# A Nanobody Against a Toprim Domain-Containing Protein

The target is a Toprim domain-containing protein from an unclassified member of *Candidatus* Bathyarchaeota.

Target sequence: MPSIYLNRLSKEERRKLEIYRDLESLAYEMNLTLDAVIVEGSHDKATLKSLGFKIPILQVSCGRTFNQIVDDMVEKFKKVAILTDFDEEGERISRKLTELMERGGVKVDSFYRNSFKKLMKEAGLTTLESIYTLKQELFSRT

Starting nanobody, numbered sequentially like the target: DVQLQASGGGSVQAGGSLRLSCVASQNIFGRSFVGWYRQVPGSQRERVALIVGRVTAYAGSVEGRFTISRDNAKNSIYLQMNNLKPEDSAVYYCRATLRDIYWGQGTQVTVSS

Here is the predicted structure of the unmutated complex.
């Protein structure tokens, strides 16, 4: 006799779902404590919106220097986080923007980037866009 | 309504230990951004130790000396504070973020030389 099968997540899917929920919690905390978040591109901005970010999400614009981006932000924001990708290029961008922001009097709160990095490493992810892909894999089957 | 109750503060000599507890009136710590903050009179509250999911983070000044933990069955979080220094003297607050920010009432820690 065939048994009634419950639709259940695998052990690995449950683990990734929990990490996704933890990223949502971190986003919620950041909404309450930061003025803005900086990402690389438009896909990353969409990913953070889907994670529940409600504060301004600013992207590194094509054709603008980091100095130009920072000059615009210095007048608007006091405390930010930088969520570029956690690969070599994203870390380079983060370090450069941090240097420029801090020179301009904007505090860069590295705690949130470090917390994102730790959570994403647990899920085997290095790019923000991959969080959106993970969300689609976990929830789009409904 | 969520209520957070902090306890375990007190006076201790430098090098001593204390364990802070924070109990929630509802089961909120399992899914919340939770942690311990501290405040010295005349300063803003500063982050001491936090948990988000399976990740913990510490202020650099307390790393290796303080340990945050969570017991979801008791609706509690803890801060084990070892090798205490006079600089650790402050009012310690537990905090949880779910839909809103919830603060405990604070517990005083005083470390004498």
């Amino acid at each position: 006799m065939p048994s009634i099968y419950l639709n259940r997540l695998s052990k690995e899917e449950r683990r990734k779902l929990e990490i996704y929920r933890d990223l949502e919690s971190l986003a919620y905390e950041m909404n309450l404590t930061l003025d803005a978040v900086i990402v690389e591109g438009s896909h990353d901005k969409a990913t953070l919106k889907s994670l529940g970010f409600k504060i301004p999400i600013l992207q590194v614009s094509c054709g603008r220097t980091f100095n130009q981006i920072v000059d615009d932000m210095v007048e608007k924001f006091k405390k930010v986080a930088i969520l570029t990708d956690f690969d070599e290029e994203g870390e380079r961008i983060s370090r450069k923007l941090t240097e420029l922001m801090e020179r301009g009097g904007v505090k860069v709160d590295s705690f949130y980037r470090n917390s994102f990095k730790k959570l994403m490493k647990e899920a085997g992810l290095t790019t923000l866009e991959s969080i959106y892909t993970l969300k689609q894999e976990l929830f789009s089957r409904t | 309504d969520v209520q957070l109750q902090a306890s375990g503060g007190g006076s201790v000599q430098a090098g001593g230990s204390l364990r802070l507890s924070c109990v929630a009136s509802q089961n909120i710590f399992g899914r919340s951004f939770v942690g311990w903050y501290r405040q010295v009179p005349g300063s803003q509250r500063e982050r001491v130790a936090l948990i988000v999911g399976r990740v913990t983070a510490y202020a650099g000044s307390v790393e290796g000396r303080f340990t945050i933990s969570r017991d979801n069955a008791k609706n509690s979080i803890y801060l084990q504070m070892n090798n205490l220094k006079p600089e650790d003297s402050a009012v310690y607050y537990c905090r949880a973020t779910l839909r809103d920010i919830y603060w405990g009432q604070g517990t005083q820690v005083t470390v004498s030389s």

Every structure and binding effect described here was computed; none was measured in an experiment.

Trial 1. The starting nanobody served as the first current lead. Grafting F33N, G53Y and R54K onto it was predicted to loosen its grip on the target, so the lead stayed as it was. In the lead, F33 in CDR1 lay against target residues L26 and E29. In CDR2, G53 only grazed target D22, while R54 formed a salt bridge with target E18 and rested on E122, though close to the like-charged R15. The variant's placement was too uncertain to give new contacts. Replacing phenylalanine with polar asparagine probably gave up greasy contact with L26, but the three effects cannot be separated.

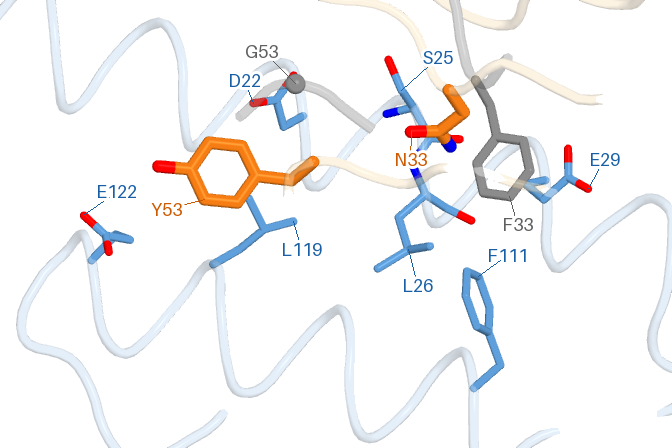
Close-up of F33N and G53Y, with the old side chains in gray, the new ones in orange and target residues, including D22, L26 and E29, in blue. Each close-up shows one of several predicted models, with close polar atoms joined by dashes; a bond that most other predictions lack is treated as absent in the text.

Trial 2. Introducing T56I into the binder decreased its predicted affinity for the target, and the substitution was dropped. T56 sits in CDR2, where its backbone, not its side chain, hydrogen-bonded to target K118. Isoleucine also has a backbone, so the exchange did not remove that bond outright. It did replace a small hydroxyl-bearing side chain with a larger, wholly greasy one, which may have disturbed the loop. The variant's pose was too poorly defined to show whether this happened.

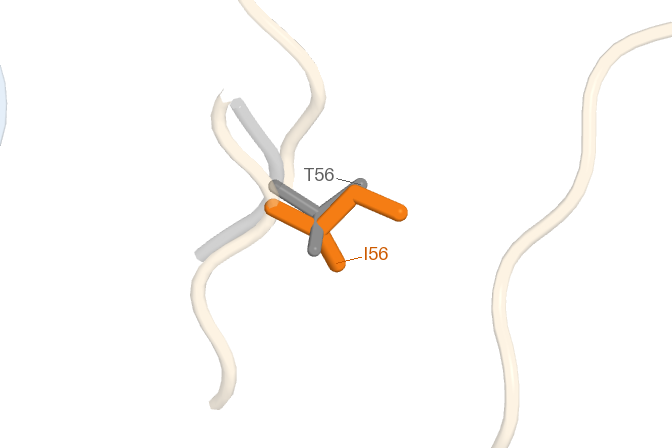
Close-up of T56I; no target residue lies close enough to be drawn.

Trial 3. What V55D produced, where the target is concerned, was much weaker predicted binding, and the lead was kept. V55, in CDR2, nestled against target K118 and L119. Aspartate is similar in size but carries a negative charge. It might have been expected to attract the positive K118, yet it is poorly suited to contact with the greasy L119, and that loss is the likelier influence here. No dependable pose was available to confirm the new contacts.

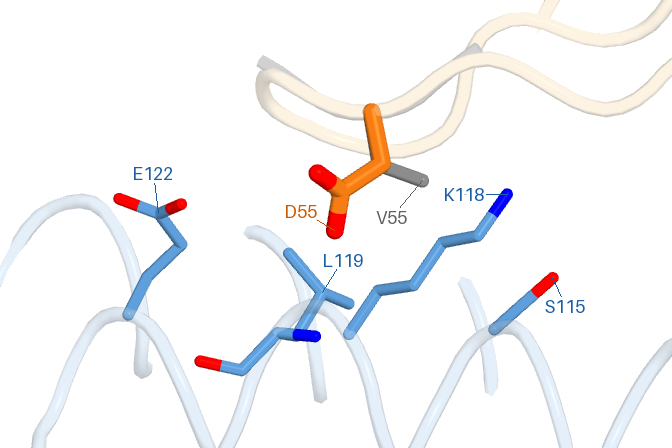
Close-up of V55D, with the variant laid onto the earlier design's pose, near target residues S115, K118, L119 and E122.

Trial 4. If D100S were tested, it should come out level with the current lead, according to the prediction; it was not carried forward. D100 lies in CDR3 and only brushed target Y28. Serine, smaller and uncharged, made the same slight contact. Elsewhere, the binder's R31 no longer sat close to the like-charged target R21, but this shift brought no predicted gain. With so little contact before or after, the side chain at position 100 probably contributed little directly.

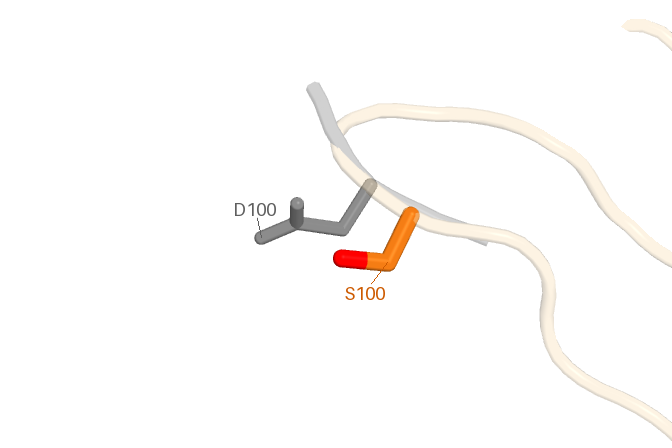
Close-up of D100S; no target residue lies close enough to be drawn.

Trial 5. Grafting G53D, R95M and I101Y onto the current lead was predicted to loosen its grip on the target greatly, and all three were set aside. G53 in CDR2 merely touched target D22. In CDR3, R95 formed a salt bridge with target E29, and I101 rested on target L32. Methionine has no charge with which to keep the salt bridge, and aspartate would have brought a negative charge near D22. Either could have hurt, but the variant's contacts were not resolved and the trial cannot apportion the loss.

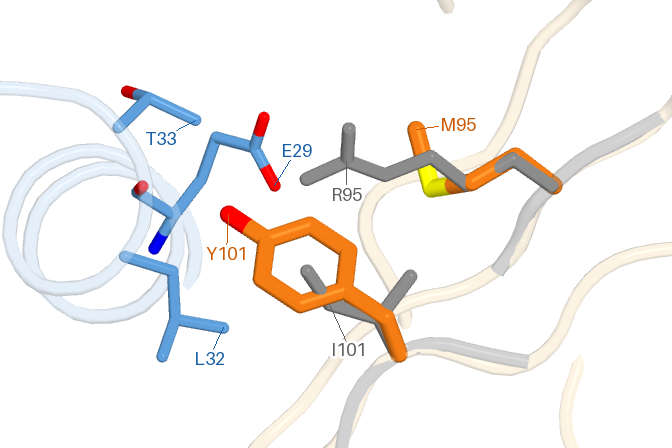
Close-up of R95M and I101Y, with the variant laid onto the earlier design's pose, near target residues E29, L32 and T33.

Trial 6. Introducing R95L, L98F and R99F into the binder sharply decreased its predicted affinity for the target, leaving the lead in place. All three positions are in CDR3. R95 held target E29 through a salt bridge, L98 lightly touched target Y28, and the backbone of R99 hydrogen-bonded to Y28. Leucine cannot form a salt bridge, so E29 probably lost its charged partner. The separate effects of the two phenylalanines remain unknown, as the variant had no reliable placement.

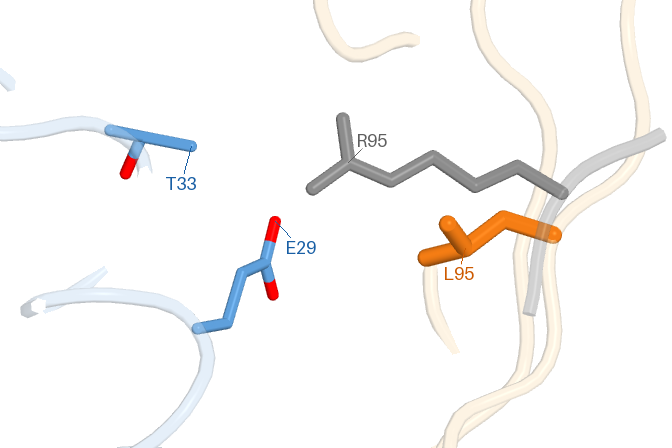
Close-up of R95L near target residues E29 and T33.

Trial 7. What A57V produced, where the target is concerned, was much tighter predicted binding, and the variant became the current lead. A57, in CDR2, had touched only target F111. Valine kept that contact and added N114 and S115. The slightly larger greasy side chain probably filled space that alanine had left open. The gain came despite V52 losing its contact with target D22; R31 also moved away from the like-charged R21.

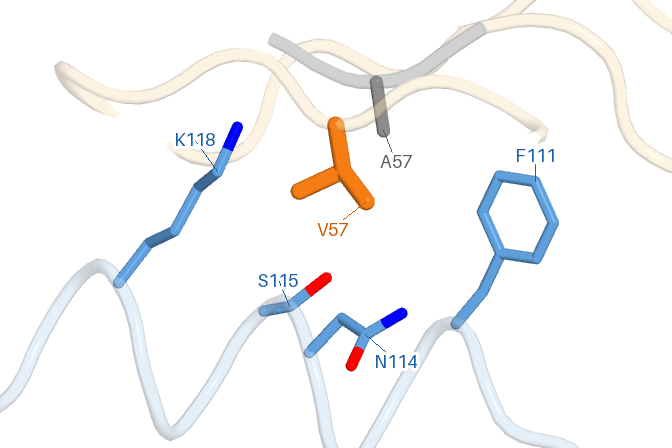
Close-up of A57V near target residues F111, N114, S115 and K118.

Trial 8. If L50D, R95I and I101L were tested together, they should come out far behind the current lead, by prediction, and none was retained. L50 in CDR2 lay against target F111. In CDR3, R95 paired with target E29 and I101 rested on L32. Aspartate put a charge where a greasy side chain had met an aromatic ring, and isoleucine could not replace arginine's charge. Both changes plausibly did harm, though the unresolved pose prevents any division of blame.

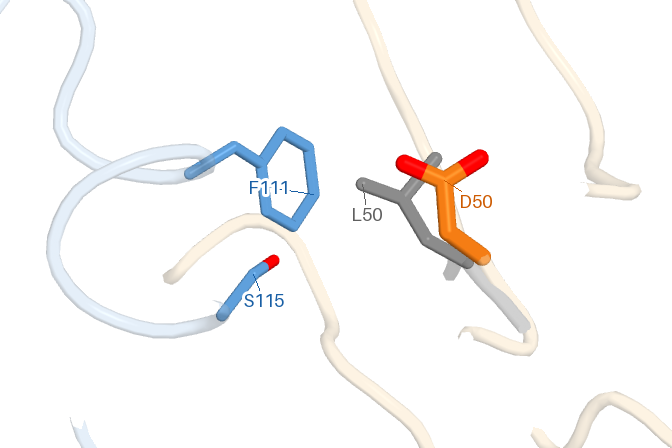
Close-up of L50D near target residues F111 and S115.

Trial 9. Grafting F33K, V57W and T97R onto the current lead was predicted to loosen its grip on the target greatly, and the lead stood. F33 in CDR1 had contacted target L26, E29 and Y112. V57 in CDR2 met F111, N114 and S115, and T97 in CDR3 hydrogen-bonded to E29. Tryptophan is far larger than valine and may not have fitted at position 57. The two new positive charges faced a region containing the acidic E29, but any attraction did not rescue the combination. The new contacts could not be read.

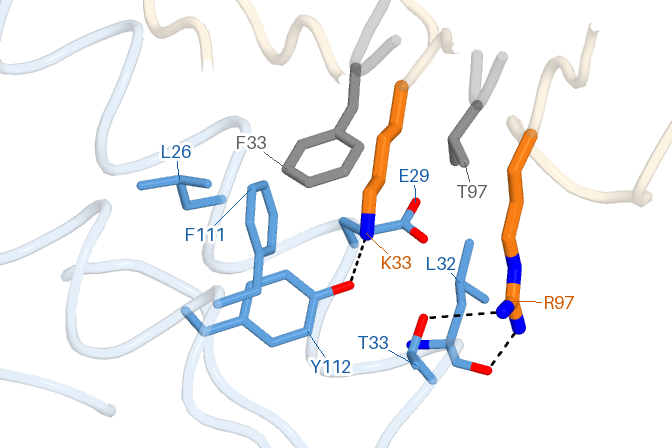
Close-up of F33K and T97R near target residues L26, E29, L32, T33, F111 and Y112.

Trial 10. Introducing L98W into the binder decreased its predicted affinity for the target, so leucine was retained. L98, in CDR3, had only skimmed target Y28, and tryptophan made no lasting contact at all. Meanwhile R54 gained a salt bridge with target E122 and moved away from the like-charged R15, changes that would normally seem favorable. They did not offset the substitution. Tryptophan's bulk may have been awkward in this loop, but the contacts do not show how.

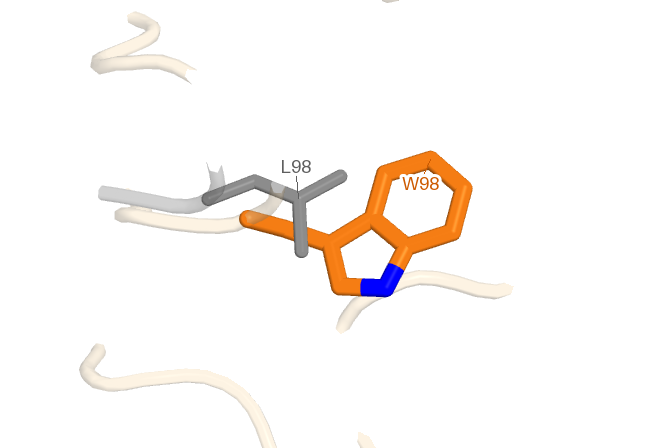
Close-up of L98W; no target residue lies close enough to be drawn.

Trial 11. What I101L produced, where the target is concerned, was weaker predicted binding, and the lead was unchanged. I101, in CDR3, rested on target L32, and so did its replacement. Isoleucine and leucine are equally greasy and have the same number of atoms, but they branch at different points. That difference in shape may have made the fit less favorable, although the listed contacts do not explain the result.

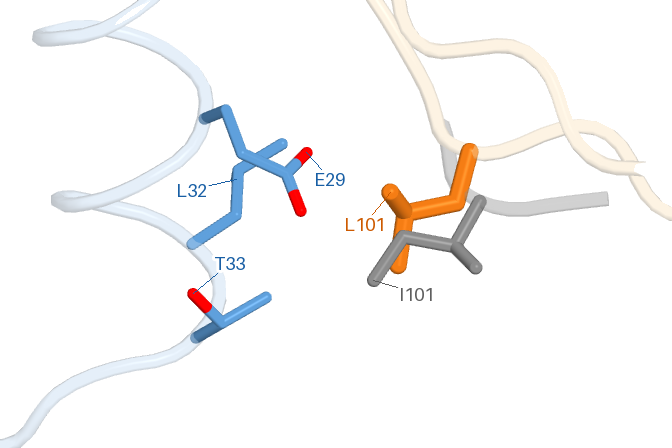
Close-up of I101L near target residues E29, L32 and T33.

Trial 12. If F33V were tested, it should come out ahead of the current lead, by prediction, and it was carried forward. F33, in CDR1, had touched target L26, E29 and Y112; V33 instead met S25 and E29. Nearby, V52 regained contact with D22 and T97 added packing against E29, while R54 lost its contact with E122. The smaller greasy side chain may have let its neighbors settle closer, which would explain a gain despite the loss of the aromatic ring.

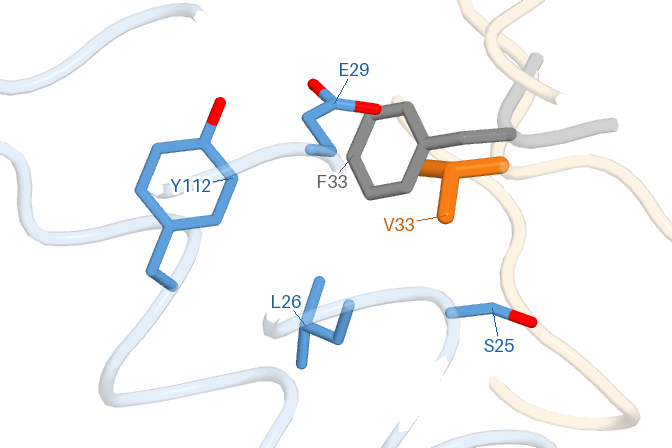
Close-up of F33V near target residues S25, L26, E29 and Y112.

Trial 13. Grafting G53H onto the current lead was predicted to loosen its grip on the target, and glycine was kept. G53, in CDR2, had little more than grazed target D22. Histidine rested on both E18 and D22 and hydrogen-bonded to D22, while A59 lost its contact with F111. The new contacts evidently did not pay for the change. Glycine is unusually flexible, so any side chain here may have strained the loop, a cost that a list of contacts would not reveal.

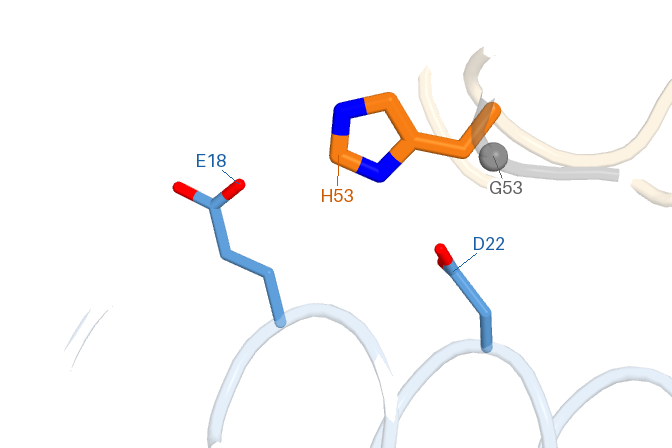
Close-up of G53H near target residues E18 and D22.

Trial 14. Introducing R54S, L98F and D100G into the binder increased its predicted affinity for the target, and all three were carried forward. In CDR2, R54 had sat near the like-charged target R15; S54 hydrogen-bonded to E122 instead. In CDR3, F98 made no steady contact where L98 had brushed Y28. The backbone of G100 gained a hydrogen bond to Y28 as the backbone of R99 lost one, and T97 now rested on Y28 too. Removing the charge near R15 may have helped, but the credit belongs to the group.

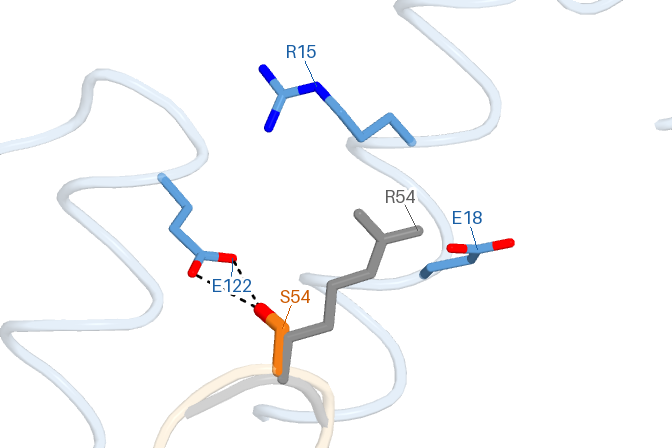
Close-up of R54S near target residues R15, E18 and E122.

Trial 15. What A59L, R95T and T97I produced together, where the target is concerned, was much weaker predicted binding, and the lead remained. A59 in CDR2 touched target F111. In CDR3, R95 formed its salt bridge with E29, while T97 met Y28 and E29 and hydrogen-bonded to E29. Threonine could not supply arginine's charge, nor isoleucine the hydroxyl of threonine, so E29 probably lost polar partners. The pose was too uncertain to verify this or to judge A59L.

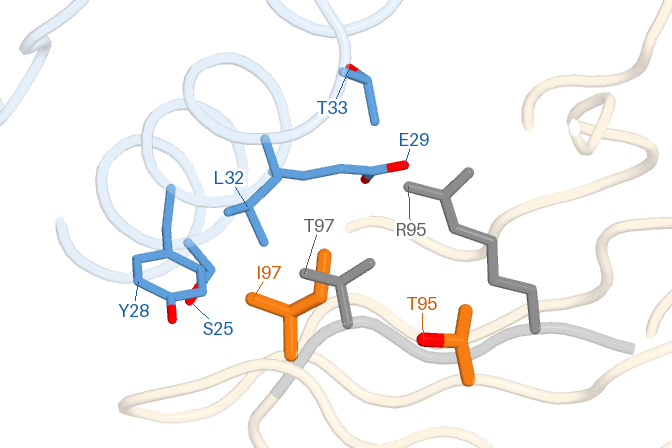
Close-up of R95T and T97I near target residues S25, Y28, E29, L32 and T33.

Trial 16. If G30R, S32A and V34S were tested together, they should come out ahead of the current lead, by prediction, and the trio was carried forward. All three lie in CDR1, and none touched the target steadily before or after. The visible change was at their neighbor R31, which gained a salt bridge with target E18 and a backbone hydrogen bond to S25. The substitutions may have acted indirectly by resettling the loop, but which of them mattered is unknown.

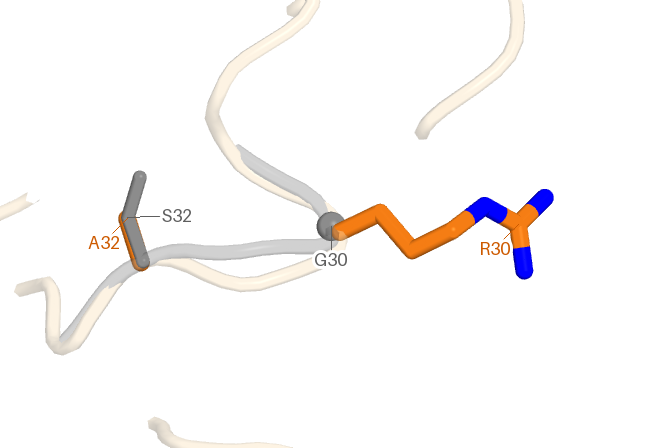
Close-up of G30R and S32A; no target residue lies close enough to be drawn.

Trial 17. Grafting Y58W, A59F and R95N onto the current lead was predicted to loosen its grip on the target greatly, and all three were rejected. In CDR2, W58 lost a slight touch on target F111, whereas F59 gained firmer contact there. In CDR3, N95 lost the salt bridge with E29. Framework residue R47 also left E29, F111 and Y112 to pair with D109. R30 gained a salt bridge with E18, and V33 reached F111. The loss of two charged links to E29 probably outweighed these gains, though no single substitution can be blamed.

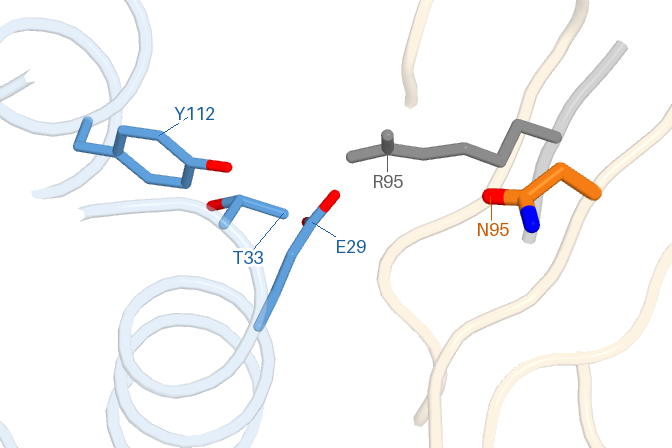
Close-up of R95N near target residues E29, T33 and Y112.

Trial 18. Introducing V57F into the binder sharply decreased its predicted affinity for the target, so V57 was retained. In CDR2, V57 touched target F111, N114 and S115; phenylalanine kept the first two but lost S115. R47 exchanged its salt bridge with E29 for one with D109, close to the like-charged K79, and V52 lost contact with L26. The larger ring probably fitted less well than valine and may have displaced these neighbors.

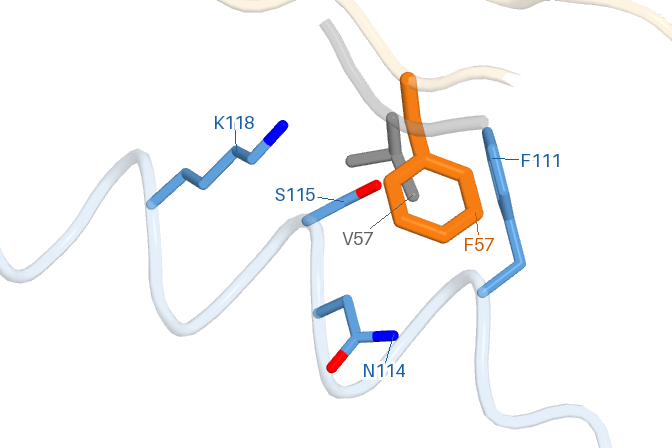
Close-up of V57F near target residues F111, N114, S115 and K118.

The best design overall was the one formed in trial 16, predicted to bind far better than the starting nanobody.

Final design: DVQLQASGGGSVQAGGSLRLSCVASQNIFRRAVSGWYRQVPGSQRERVALIVGSVTVYAGSVEGRFTISRDNAKNSIYLQMNNLKPEDSAVYYCRATFRGIYWGQGTQVTVSS

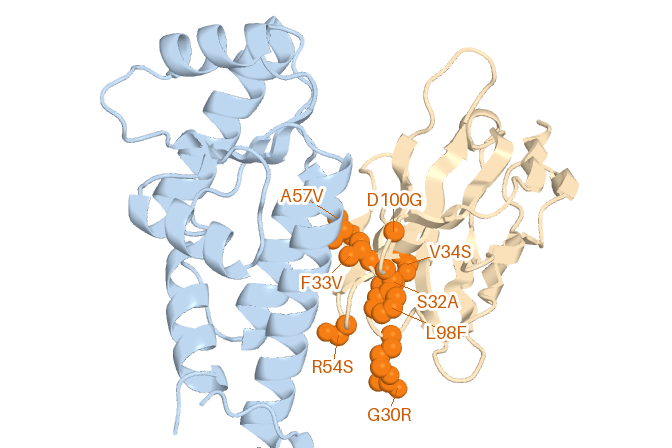
The whole final complex, with the target in pale blue, the binder in pale orange and the side chains that differ from the start shown as orange spheres.

What this target wants from a binder, as far as the predictions go, is a compact greasy surface bordered by well-placed polar and charged groups. In CDR2, L50 and V57 meet target F111, V52 meets D22 and L26, and V55 meets K118 and L119. Position 57 gives the clearest lesson: valine was favored over alanine, while phenylalanine alone was strongly disfavored and tryptophan failed in company. A charge at 55 was strongly disfavored on its own, and one at 50 fared badly within a group. Position 33 favored valine over phenylalanine.

The acidic E29 appears to want positive partners, supplied by R95 and R47. Every group that removed R95 was predicted to be far worse, but the change was never isolated, and R47 was never varied. T97 adds a hydrogen bond to E29, R31 pairs with E18, and S54 bonds to E122; the benefit of serine at 54 remains tied to its companions.

Backbone bonds from T56 to K118 and from G100 to Y28 also support the interface. The predictions favor keeping threonine at 56, glycine at 53 and isoleucine at 101, where even leucine was disfavored. At 98, tryptophan is best avoided, while phenylalanine appeared in both favored and disfavored groups. The broader caution is that added bulk or extra contacts do not ensure a better predicted binder.